Client: The target is a bacterial putative zinc ribbon domain-containing protein: MSEHICQSCGMPMDSEDFGTDADGAKNKEYCHYCFKKGKFTEDVSLEAFIEQSLPFFLKEAKTTEEEARKQLQQFFPMLRRWKKKI

The starting nanobody, numbered sequentially, is: QVQLQESGGGLVQAGGSLTLSCAVSGLIVMISGNGWFRQAPGKEREFVAAIRWSEDSTYYTDSVKGRFTISRDNAKNTVFLQMNSLKPEDTAVYYCAALLYNPSRTPTKQEHYQYWGQGTQVTVSS

Predicted structure:
């Protein structure tokens, strides 16, 4: 069974975790923390998103701030929200 | 991607002790907890112990409570399972697993874990 991961923050998702499109339909690409009613809940740059998210990840993952930032800087650009377009 | 490698298994007499280790590497920032599972010959893999980092909450299956302790060395990203008062029914392959954060997922269910080690054999003789 394919696992859905949020293309904004990397969280694995079940159907209860999906965000919503503008019409209220579930969106399978983004979680409800990141995407509501067809819009991202935070309209910020990748760098700002990483810095705003760090306290959460440091609480949950028990790693150093330096390592967490480094790993998010390597991981998040691979997600659809943050991939650069040609 | 997360990699896990178990060690510390072996043969021990009933009543003895073993400490299992699980080295965790890779995308550590996404891991919210770790679990130990075991599979005895001819049986399904079952939950043994788990820990969630944010609350330092520990979970144990009933048959190991008071005998097994899960812990972590944050500096080395290593998870431990201290097994005391071992019994022949503890004989199994023990697997370490990593849980990515999702508040709807519980650390006691194996289907909620995304990354698994290859296992280490524990054999308890009578």
């Amino acid at each position: 069974m394919s696992e859905h991961i949020c293309q904004s923050c990397g969280m694995p998702m079940d159907s209860e975790d999906f965000g919503t499109d503008a019409d209220g339909a579930k969106n399978k690409e983004y979680c409800h923390y990141c995407f509501k009613k067809g819009k991202f809940t935070e309209d910020v740059s990748l760098e700002a998103f990483i810095e705003q998210s760090l306290p959460f990840f440091l609480k949950e993952a028990k790693t150093t701030e330096e390592e967490a930032r480094k790993q998010l800087q390597q991981f998040f650009p691979m997600l659809r929200r943050w991939k650069k377009k040609i | 991607q997360v990699q896990l490698q178990e060690s510390g298994g072996g043969l021990v007499q009933a009543g003895g002790s073993l400490t299992l280790s699980c080295a965790v590497s890779g995308l550590i920032v996404m891991i919210s907890g770790n679990g130990w599972f075991r599979q005895a010959p001819g049986k399904e893999r079952e939950f043994v112990a788990a820990i969630r980092w944010s609350e330092d909450s520990t979970y144990y299956t009933d048959s190991v409570k008071g005998r097994f302790t899960i812990s972590r060395d944050n500096a080395k990203n290593t998870v431990f399972l201290q097994m005391n008062s071992l019994k022949p029914e503890d004989t199994a392959v023990y697997y370490c697993a990593a849980l990515l954060y999702n508040p709807s997922r519980t650390p006691t269910k194996q289907e909620h874990y995304q990354y698994w080690g290859q296992g280490t054999q524990v054999t308890v003789s009578s």

Consultant: All structures and effects here come from computation, not from experiment.

Client: What does P103M do in the binder's CDR3?

Consultant: Predicted binding is much weaker. P103 rests against the target's Y33, whereas the methionine version has no reliable modelled placement. Proline may both fit that aromatic ring and hold the loop in shape.

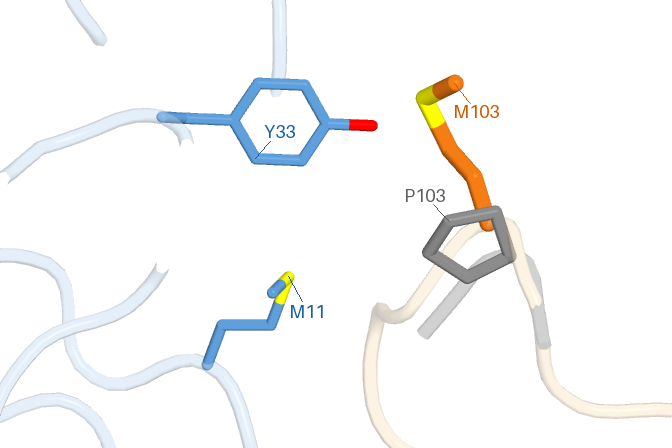
P103M near the target's M11 and Y33, with the old side chain gray, the new one orange and target residues blue. In every panel, a dashed line is a polar contact in that particular model; a bond that most other predictions lack is treated as absent in the text.

Client: And R105Y, in the same loop?

Consultant: Predicted binding is essentially unchanged, so the parent sequence stays. Tyrosine gives up arginine's salt bridges to the target's E3 and D14 but still lies against its P12. The binder's Q114 also settles onto P12, perhaps compensating.

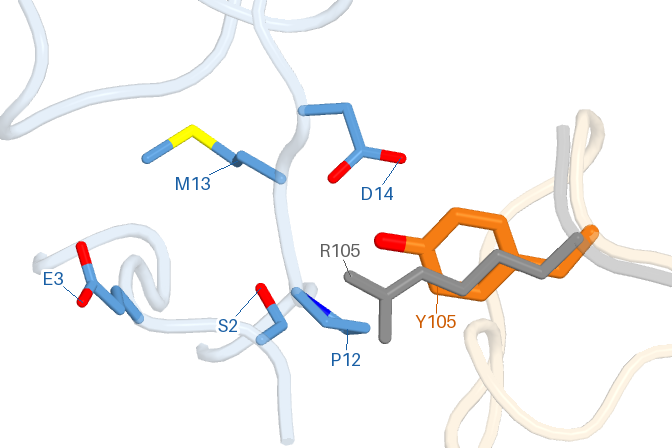
R105Y with the target's E3, P12 and D14.

Client: What about M30A in CDR1?

Consultant: It is predicted to destabilize the complex greatly. M30 nestles against the target's G10, F57 and F75, and with alanine no convincing arrangement emerges. A methyl group is probably too short to fill this hydrophobic site.

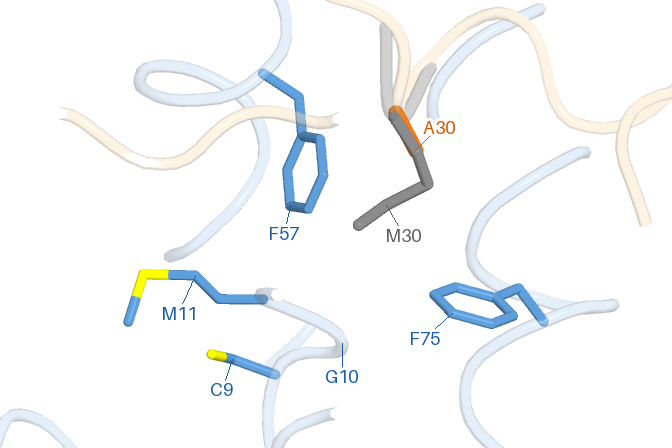
M30A with the target's G10, F57 and F75.

Client: How do I28T in CDR1 and Q114N in CDR3 fare together?

Consultant: Predicted binding is stronger, and this becomes the parent sequence. T28 keeps the backbone hydrogen bond to the target's Q71 and adds another, as its hydroxyl allows. N114 hydrogen-bonds to the target's E3, which glutamine only grazed.

Elsewhere, the target's K62 gains a backbone hydrogen bond from the binder's W53 and a salt bridge from its D56, while the binder's G26 loses its hydrogen bond to Q71 and L27 its packing there. Neither edit can be credited alone.

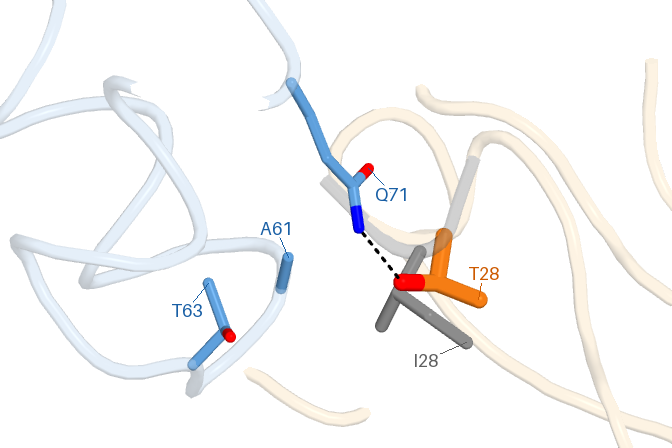
I28T with the target's A61, T63 and Q71.

Client: What happens with M30I?

Consultant: This is a poorer predicted binder. Isoleucine retains the target's F75 but misses G10 and F57. The binder's V29 also slips off the target's L72, although L27 regains Q71. Hydrophobicity alone seems insufficient without methionine's flexible reach.

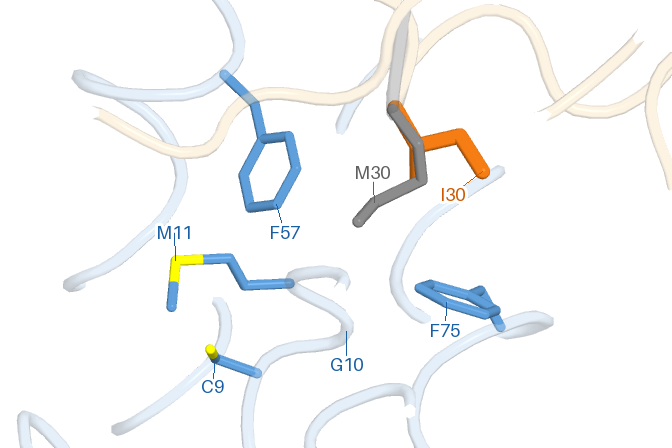
M30I with the target's G10, F57 and F75.

Client: And R105F in CDR3?

Consultant: Predicted binding is far weaker. Arginine's contacts with the target's E3, D14 and P12 give way to an uncertain placement. Lost charge is an incomplete explanation, since tyrosine is tolerated. Its hydroxyl may suit this acidic surface better, but that trial has a different parent sequence.

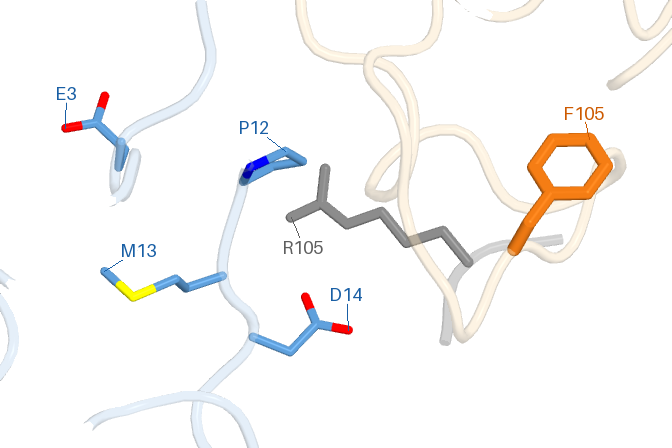
R105F with the target's E3, P12 and D14.

Client: What does Y101V do in that loop?

Consultant: The edit is predicted to destabilize the complex. Valine keeps tyrosine's contacts with the target's F56 and E60 and adds F57, while the binder's P103 reaches F56. Those contacts don't explain the decline, though a broad ring may cover this surface better.

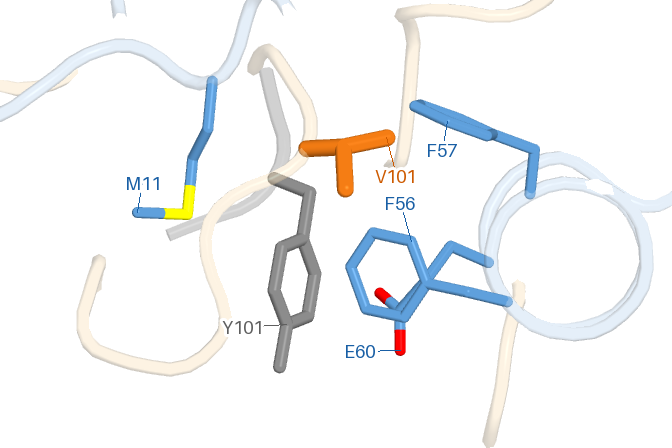
Y101V with the target's F56, F57 and E60.

Client: Suppose CDR1 takes both L27G and T28E?

Consultant: The result is a much poorer predicted binder. In the parent sequence, L27 leans on the target's F75 and T28 hydrogen-bonds to its Q71, but the variant cannot be placed with confidence. Glycine removes a hydrophobic side chain and glutamate brings length and charge; either or both could be responsible.

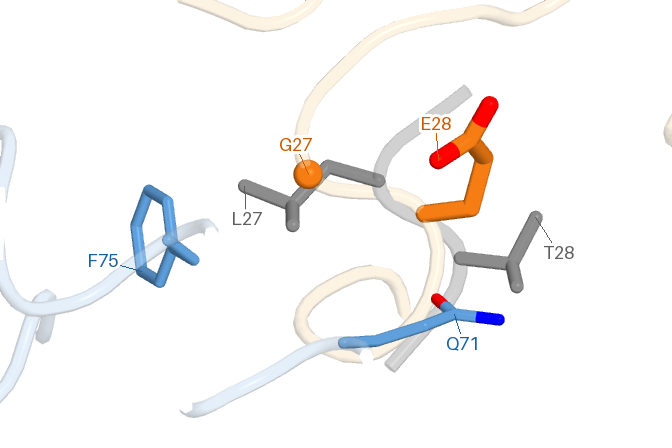
L27G and T28E with the target's Q71 and F75.

Client: And G26Y, next door?

Consultant: Predicted binding is much weaker here. Both residues merely brush the target's Q71, and the binder's S54 loses contact with the target's K59. That hardly accounts for the drop; possibly the loop needs glycine's backbone freedom.

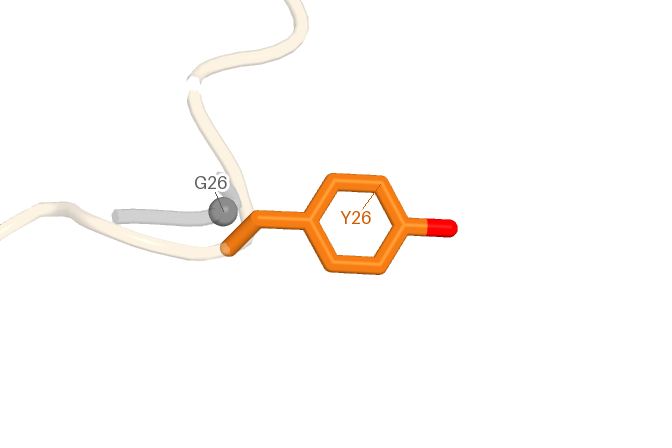
G26Y, with no target residue close enough to draw.

Client: How does S54H fare in CDR2?

Consultant: It makes a poorer predicted binder. Serine sits against the target's K59 and E60. Histidine stays on K59 and hydrogen-bonds to its backbone, but loses E60, suggesting that a small residue fits better.

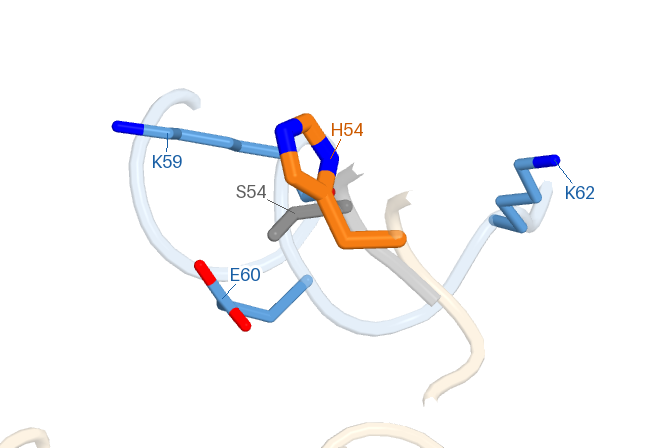
S54H with the target's K59, E60 and K62.

Client: What about M30H in CDR1?

Consultant: It is predicted to destabilize the complex severely. Methionine's fit against the target's G10, F57 and F75 is replaced by no dependable binding mode. A rigid, polar ring probably suits this greasy site badly, consistent with a need for a long, pliable hydrophobic chain.

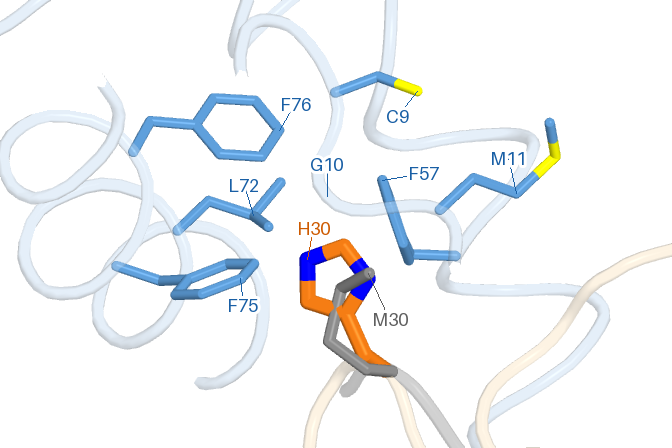
M30H with the target's G10, F57 and F75.

Client: And N114V in CDR3?

Consultant: Predicted binding becomes far weaker, with the binder's position left in doubt. Valine's side chain cannot make asparagine's hydrogen bond to the target's E3. The original glutamine manages without that bond, however, so valine's branched, nonpolar shape may also matter.

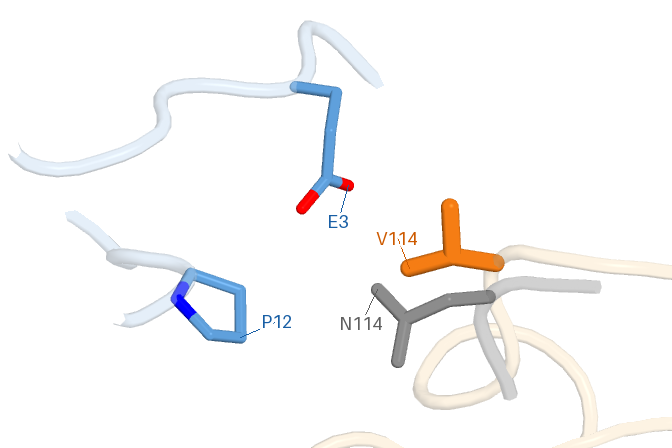
N114V with the target's E3 and P12.

Client: What comes of pairing S54R in CDR2 with N102S in CDR3?

Consultant: Together they give a much poorer predicted binder. R54 forms a salt bridge with the target's E60, which serine simply touched, but sits near the likewise positive K59. N102 contacts the target's M11 and hydrogen-bonds to D17 and the P12 backbone, whereas the shorter S102 scarcely reaches P12 and D17.

The binder's S104 picks up contact with the target's E16 and a hydrogen bond to D17. Repulsion and lost hydrogen bonds are both plausible causes, and the trial cannot separate them.

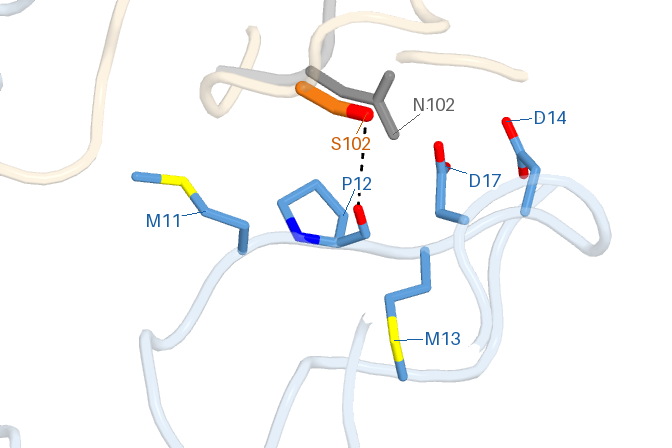
N102S with the target's M11, P12 and D17.

Client: What does S104R do in CDR3?

Consultant: The edit is predicted to stabilize the complex and joins the parent sequence. Serine only skims the target's E16 and D17, while arginine lies along E16 and forms salt bridges with D14, E16 and D17. A long, positive side chain appears to suit this acidic cluster, even though the binder's R105 loses its bridge to D14 and W53 its backbone hydrogen bond to the target's K62.

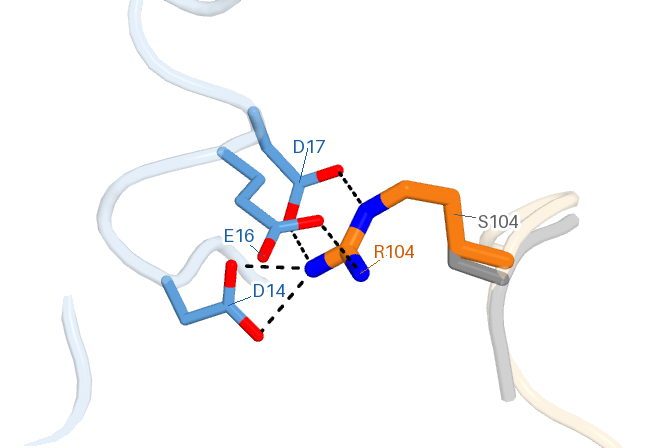
S104R with the target's D14, E16 and D17.

Client: And P107V, further along?

Consultant: Predicted binding stays about the same, and the edit is not kept. Neither residue makes lasting contact with the target, which probably explains the tolerance. The binder's W53 gains contact with the target's A61, to no evident benefit.

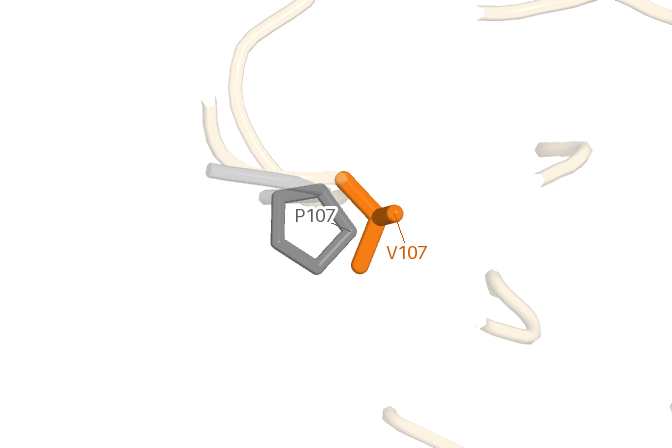
P107V, with no target residue close enough to draw.

Client: How about W53I in CDR2?

Consultant: Predicted binding is stronger, so the edit is carried forward. Tryptophan rests on the target's K62; isoleucine fits against both A61 and K62 and restores the backbone hydrogen bond to K62. The binder's framework residue N74 also meets K62. The smaller side chain may let the loop sit closer.

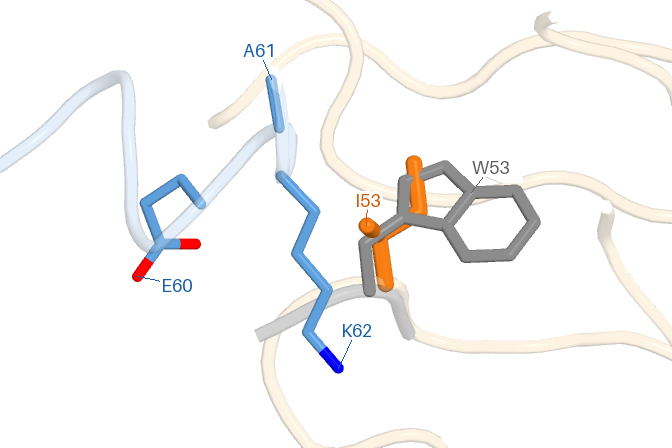
W53I with the target's E60, A61 and K62.

Client: Which design is best overall?

Consultant: The one carrying I28T, W53I, S104R and Q114N. It is a far better predicted binder than the start, with a confidently modelled interface: QVQLQESGGGLVQAGGSLTLSCAVSGLTVMISGNGWFRQAPGKEREFVAAIRISEDSTYYTDSVKGRFTISRDNAKNTVFLQMNSLKPEDTAVYYCAALLYNPRRTPTKQEHYNYWGQGTQVTVSS

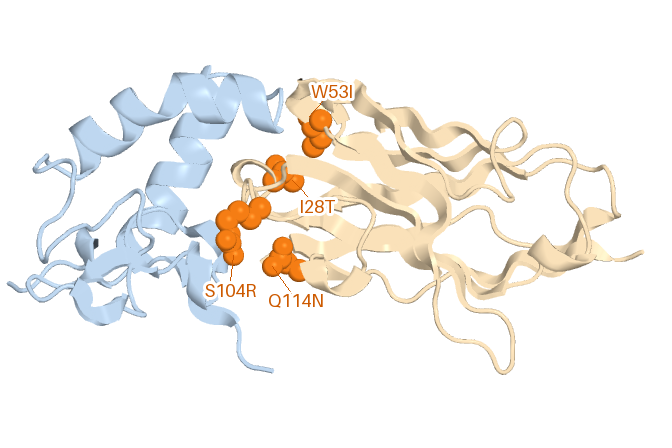
The whole final complex, with the target pale blue, the binder pale orange and side chains that differ from the start as orange spheres.

Client: So what does this target want from a binder?

Consultant: In CDR1, the predictions favor hydrophobic L27, V29 and especially M30 against the target's surface around F57, L72 and F75, with T28 hydrogen-bonding to its Q71. In CDR2, they favor compact I53 and small S54 along the target's K59 to K62, with the binder's acidic D56 pairing with K62.

In CDR3, they favor aromatic Y101 on the target's F56, P103 on its Y33, and R104 in its acidic cluster of D14, E16 and D17. Polar N102 and N114 supply hydrogen bonds to the target's D17 and E3, though support for N102, like that for L27 and T28, comes from paired edits.

The predictions argue against replacing the binder's M30 or P103, adding bulk at 26 or 54, shrinking Y101, or putting phenylalanine at 105 or valine at 114. Extra contacts alone do not ensure stronger predicted binding.